A nanobody against a DUF2129 domain-containing protein

The site on this DUF2129 domain-containing protein from Thermoplasmata mixes hydrophobic side chains with charges of both signs and exposed backbone. A nanobody has to cover the greasy parts without leaving polar groups unpaired. All structures and outcomes here were model predictions, and none was tested experimentally.

Target sequence: MVVKEIVGRHRYILFYTNEMGKNEIVRRIKKYGDSIKLAFYNGKYGIVKIPHKEKEQVIGFLRNVGIETIKTSGTIKKLKKLISSSLQA

Starting nanobody: QVQLQESGGGLVQPGGSLRLSCAASGSLSSYDYVGWYRQVPGKERELVATILSDGSTRFADSARGRFTISRGNAKNTVYLQMNNLKPEDTAVYYCWSLRIGRGLYDTWGQGTQVTVSS

A model of the two together, with the target as the first chain:
């Protein structure tokens, strides 16, 4: 295996839970496996980093465990901007 | 931003049905997500069902096959039809909406109690 295959393309998924604790988020995403990484969570909105090829599978999984997905992006910066703009209300 | 009010909750026997209504103070047609969450005391508030602006629907595993979500003829109403209710469906059900603009703008209703008990 070459380094490029290990580092492969990733996507970021913005999700919404409102009130769910961080430890509970981590517990639920670990049921999927080890490829979901929690990159940001503020108690309301969060971002997971995932392999690009698993995008639709992860979206379906999160919904099935009660977590709504809102938007995907190739960069975390775009999603963080949406979250920060929401907090300025 | 709209204000949301739920109705239609109540007491029902296992196997029964209820239809929850969510009435908005204005049109929901510009909202990207409108849907239902539920909360059992001591538990996290969890997604049940969502209807998107394009009419597509999403369901948590616990609701799939038993619940349907629809928009009313009026643009300010969304319904959750709950069939074959089970005791584990007992919860406060909240209407929720999300609009994506420069930021993310969510709104919650006050909740309506659903109790499934014999």
């Amino acid at each position: 295996m070459v380094v490029k295959e290990i580092v492969g393309r990733h996507r970021y998924i913005l999700f919404y839970t409102n009130e769910m604790g961080k430890n509970e988020i981590v517990r639920r995403i670990k049921k999927y496996g080890d490829s979901i990484k929690l990159a940001f969570y503020n108690g309301k909105y969060g971002i997971v980093k995932i392999p690009h090829k698993e995008k639709e599978q992860v979206i379906g999984f999160l919904r099935n465990v009660g977590i709504e997905t809102i938007k995907t992006s190739g960069t975390i910066k775009k999603l963080k901007k949406l979250i920060s703009s929401s907090l300025q209300a | 931003q709209v204000q949301l009010q739920e109705s239609g909750g109540g007491l029902v026997q296992p196997g029964g049905s209820l239809r929850l209504s969510c009435a908005a103070s204005g049109s929901l047609s510009s909202y990207d997500y409108v849907g239902w969450y539920r909360q059992v005391p001591g538990k996290e508030r969890e997604l049940v069902a969502t209807i998107l602006s394009d009419g597509s629907t999403r369901f948590a595993d616990s609701a799939r096959g038993r619940f349907t979500i629809s928009r009313g003829n009026a643009k300010n109403t969304v319904y959750l039809q709950m069939n074959n209710l089970k005791p584990e469906d007992t919860a406060v059900y909240y209407c929720w909406s999300l609009r994506i603009g420069r930021g993310l703008y969510d709104t919650w209703g006050q909740g309506t109690q659903v109790t499934v008990s014999s």

Numbering runs sequentially along each chain, not by an antibody scheme. Residues belong to the nanobody unless assigned to the target. Each mutant was built on the running best, initially the starting design, and compared with it.

The first mutant combined T50Y, F59Y and D106Q. In CDR2, T50 had hydrogen-bonded to target E68 and F59 had grazed target R63 and N64. In CDR3, D106 had hydrogen-bonded to target Y16 and paired with target K44. This binder was predicted to bind far more loosely. No reliable pose emerged, and no single replacement could be blamed.

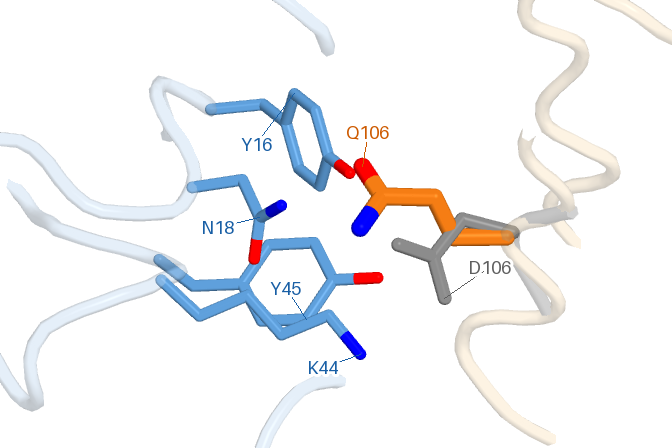
D106Q overlaid on the earlier pose, with the old side chain gray, the new one orange and target Y16, N18, K44 and Y45 blue. Each close-up shows one of several predicted models, with close polar atoms joined by dashes; some don't hold up in repeat predictions, and the text doesn't count them.

Next came Y33K, R102E and D106L. CDR1's Y33 had rested on target E68 and I70 and bonded to the backbone of target T69 and I70; R102 had brushed the target. With these introduced, the binder became neither tighter nor weaker in the model, and they were dropped. K33 formed a salt bridge with target E68, while L106 lay against target Y16 and Y45, perhaps offsetting the lost polar contacts.

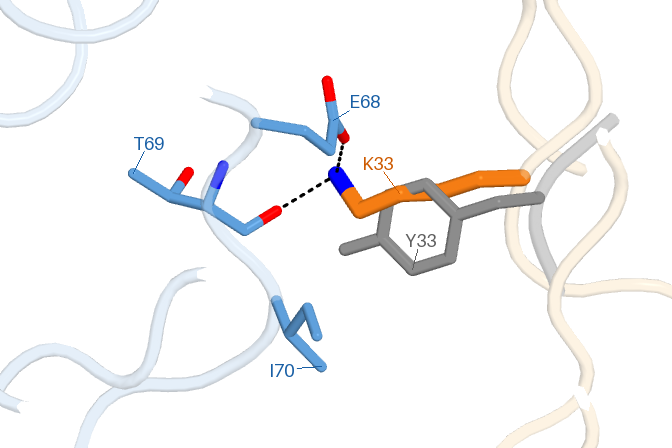
Y33K with target E68, T69 and I70.

I100E, L104Q and D106E altered CDR3, where I100 had touched target I70, and L104 had nestled among target L14, Y45 and L82. The predicted outcome was a large loss of binding, with no dependable pose. Polar groups probably suited these hydrophobic contacts poorly.

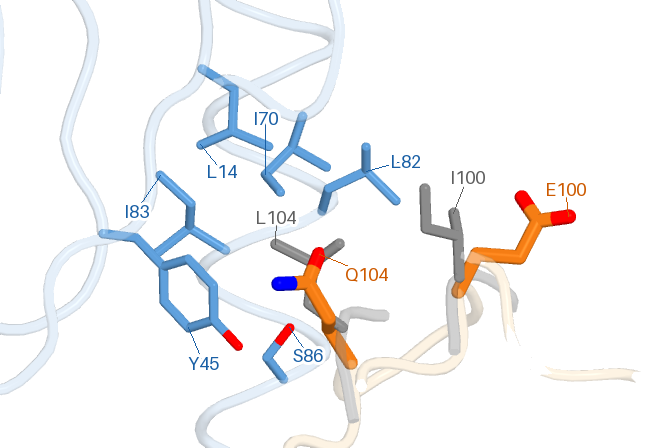
L104Q and I100E overlaid on the earlier pose, with target L14, Y45, I70 and L82.

L104Y changed only that leucine. Taken alone, it was expected to bind much less tightly than the running best, and the complex could not be placed with confidence. The patch seemingly could not accommodate a larger, hydroxyl-bearing ring.

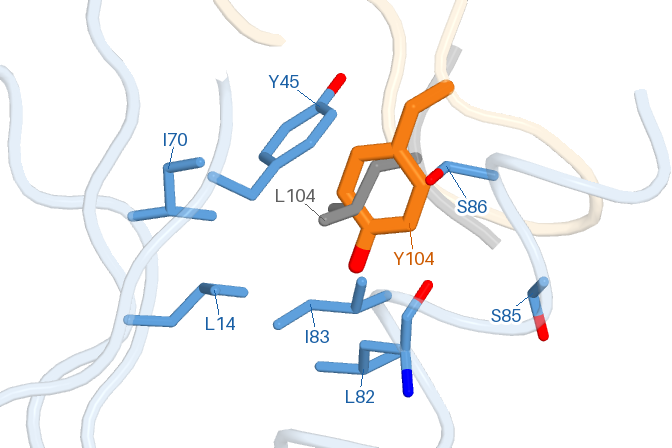
L104Y with target L14, Y45, L82 and I83.

R58S removed a CDR2 arginine that had paired with target E68 and bonded to the target T69 backbone, but also lay against target R63. Predicted binding was about the same, and R58 stayed. Serine only skimmed target R63, so relief from like-charge repulsion may have balanced the lost bonds.

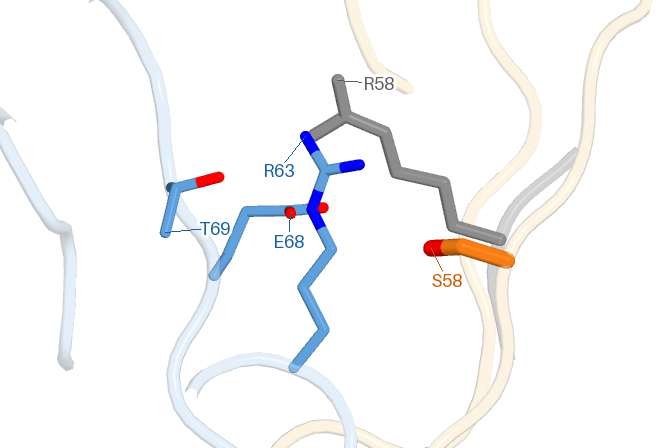
R58S with target R63, E68 and T69.

Y33L, T50S and L104K changed both the contacts around target E68 and the CDR3 leucine. Once they were introduced, the binder was predicted to be far weaker, without a credible pose. A charge in the leucine's hydrophobic niche was a plausible cause, though not an isolated one.

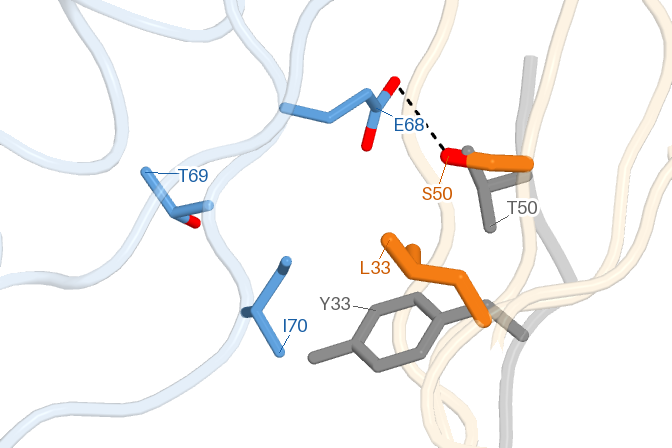
Y33L and T50S with target E68, T69 and I70.

G103T and L104D replaced the same leucine and the preceding glycine, which had grazed target L82, S85 and S86. The computed outcome was a large loss of binding. No trustworthy pose was found; burying a carboxylate there would likely be costly.

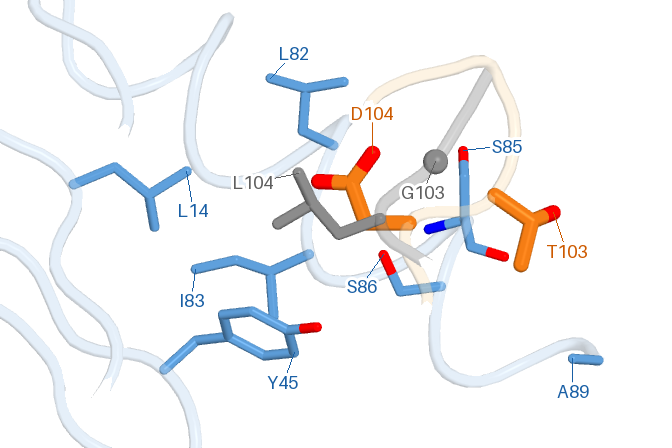
L104D and G103T overlaid on the earlier pose, with target L14, Y45, L82 and S86.

Y33N, L52K and S56D replaced the tyrosine on target E68 and I70 and two CDR2 residues that had lacked steady contacts. This mutant was expected to bind more tightly, and it became the running best. N33 hydrogen-bonded to target E68 and the target T69 backbone, K52 bonded to target T69, and D56 formed a salt bridge with target R63. Together these polar matches apparently outweighed K52's closeness to that positive arginine.

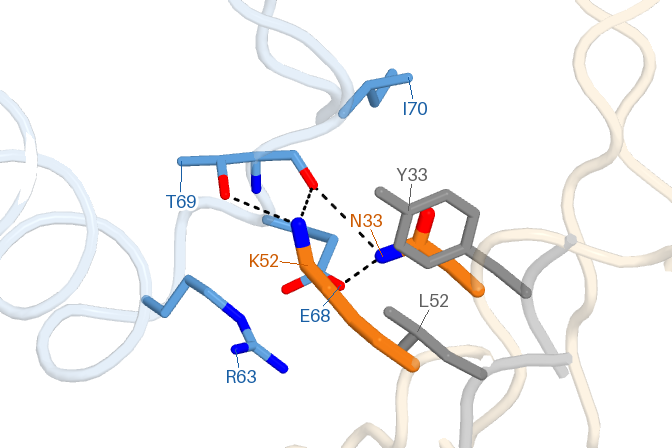
Y33N and L52K with target R63, E68, T69 and I70.

R58I, G101V and G103D followed. R58 had still lain against target R63, and both glycines had brushed target L82. The modelled binder held the target far more loosely. I58 met target R63 and E68, and D103 met target S85, but N33 and T50 each lost hydrogen bonding. Replacing flexible glycines may have strained CDR3.

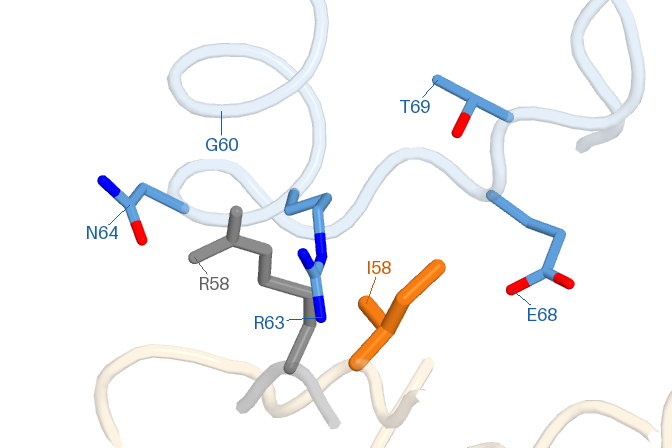
R58I with target G60, R63, N64 and E68.

L104H tested the leucine, by then also touching target I83. With histidine in place, the predicted binder became much weaker and had no reliable pose. A flat, polar ring was evidently a poor substitute for a branched hydrocarbon.

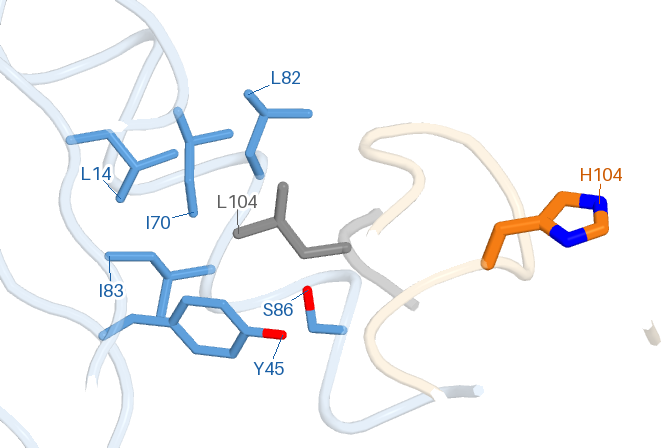
L104H overlaid on the earlier pose, with target L14, Y45, L82 and I83.

L104N came with Y105F, whose tyrosine had rested on target A89. The predicted outcome was a large loss of binding, again without a dependable pose. Asparagine is near leucine in size, suggesting that polarity mattered, although Y105F may have contributed.

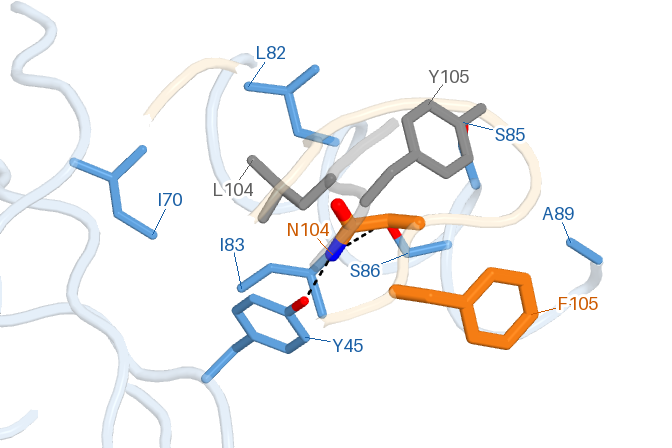
L104N and Y105F with target Y45, L82, I83 and A89.

D56E and R102L lengthened the aspartate paired with target R63 and replaced an arginine that had skimmed target L82 and S85. This mutant was expected to bind less tightly than the running best. E56 made no steady contact, and L102 remained peripheral. The salt bridge may have needed the shorter side chain.

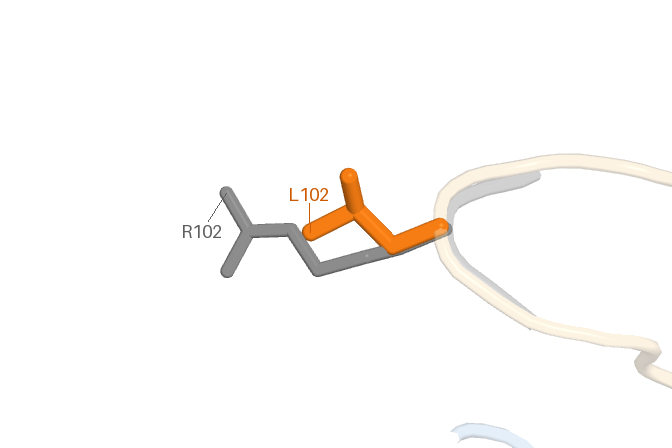
R102L, with no target residue close enough to draw.

I100F enlarged an isoleucine that had been lying against target I70, K71 and L82. Predicted binding was far looser. Phenylalanine kept target I70 and K71 but missed target L82, and N33 lost its bond to the target T69 backbone. The ring may have nudged the binder out of register.

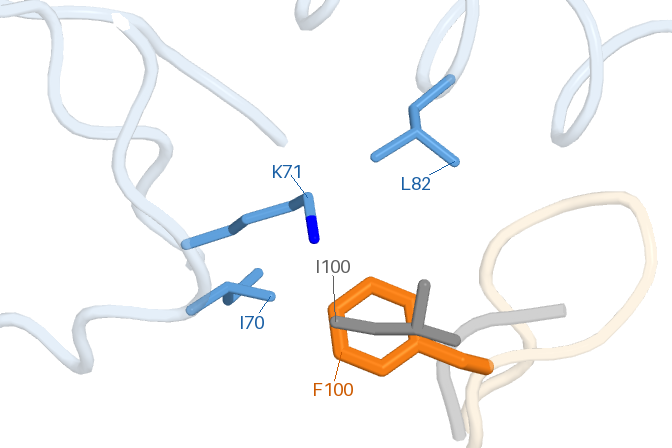
I100F with target I70, K71 and L82.

K52L and D56S reverted the residues engaging target T69 and R63, while R99Y changed one without steady contacts. Once these were introduced, the modelled binder became weaker. The T69 bonds from position 52 and the salt bridge vanished, and Y99 found no partner. This suggested that N33 had not produced the earlier gain alone.

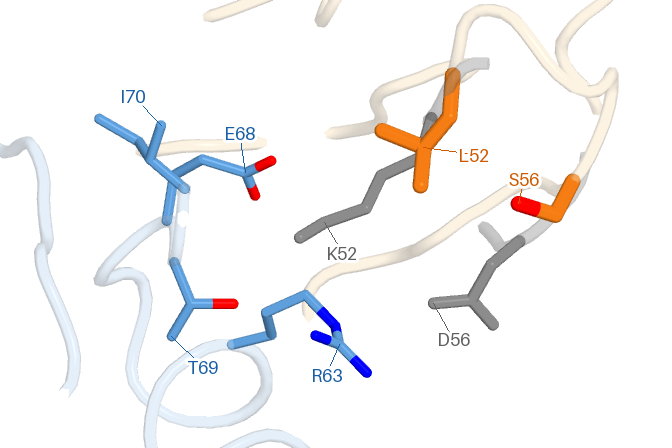
K52L and D56S with target R63, E68, T69 and I70.

D32N neutralized a CDR1 aspartate that had made no steady contact. The predicted outcome was a large gain in binding, and this mutant became the running best. N32 hydrogen-bonded to the target I70 backbone. Its amide can donate to a carbonyl as a carboxylate cannot, which likely explained the gain.

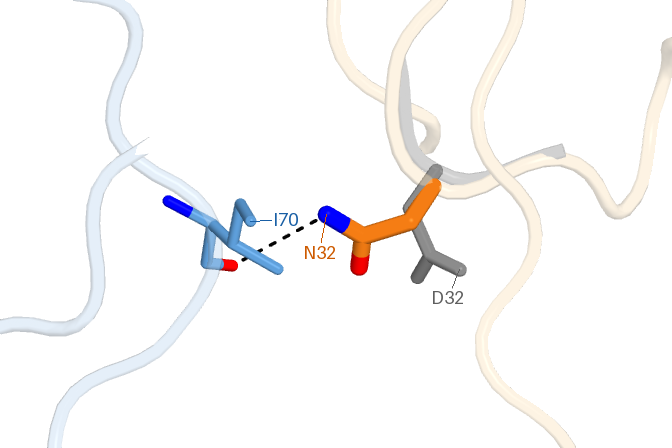
D32N with target I70.

D106F replaced the aspartate bonded to target Y16 and K44. Taken alone, it was expected to bind much less tightly than the running best. Phenylalanine touched target Y16 but lost both polar bonds, and framework Y37 and R45 lost their packing. Since leucine had been tolerated here alongside other replacements, the ring's bulk may have mattered as well as the missing charge.

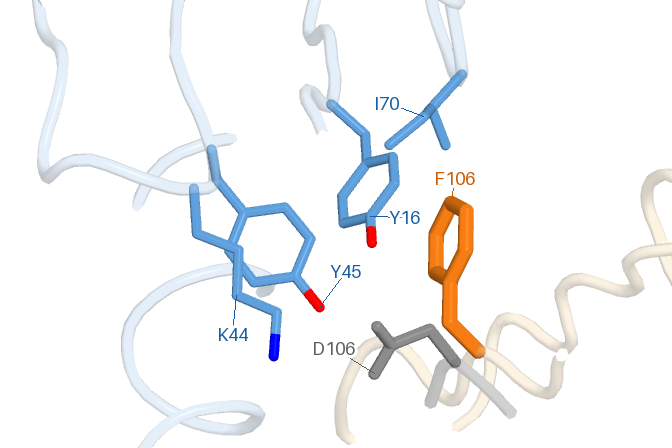
D106F with target Y16, K44, Y45 and I70.

T57D and F59A changed CDR2 residues that had only grazed target R63 and, for F59, target N64. The binder was predicted to bind more tightly, and both replacements were kept. Neither new side chain made more than glancing contact, so direct contacts did not explain the gain. T50 and D56 acquired backbone hydrogen bonds with target R63, and K52 regained the target T69 backbone, hinting that the loop had settled closer.

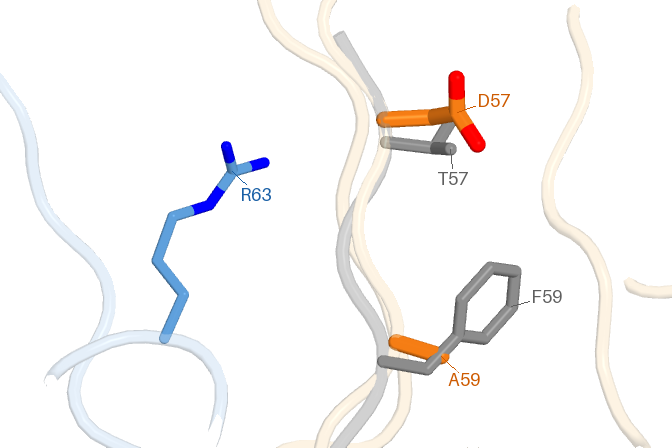
F59A and T57D with target R63.

That mutant was the overall best, carrying D32N, Y33N, L52K, S56D, T57D and F59A. It had a confidently modelled interface and was predicted to bind far better than the start.

Final nanobody: QVQLQESGGGLVQPGGSLRLSCAASGSLSSYNNVGWYRQVPGKERELVATIKSDGDDRAADSARGRFTISRGNAKNTVYLQMNNLKPEDTAVYYCWSLRIGRGLYDTWGQGTQVTVSS

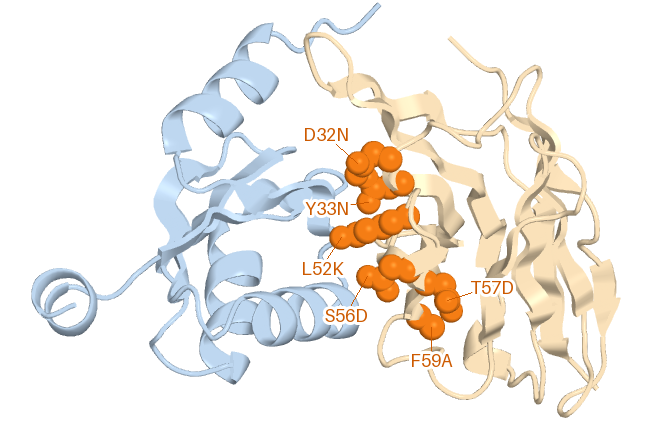
The final complex, with the target pale blue, the binder pale orange and the changed side chains as orange spheres.

The predictions favored a compact hydrophobic CDR3: leucine at 104 against target L14, Y45, L82 and I83, and isoleucine at 100 on target I70. Aspartate at 106 suited target Y16 and K44, with Y37, W96 and L98 also covering that tyrosine. Along target E68 to I70, they favored hydrogen-bond donors, above all asparagine at 32, supported by N33, T50 and K52. Near target R63 they favored a short acid at 56, plus D57 and A59 as a pair. They disfavored polar, charged or aromatic residues at 104, phenylalanine at 100 or 106 and, less certainly, glutamate at 56 or replacing the CDR3 glycines.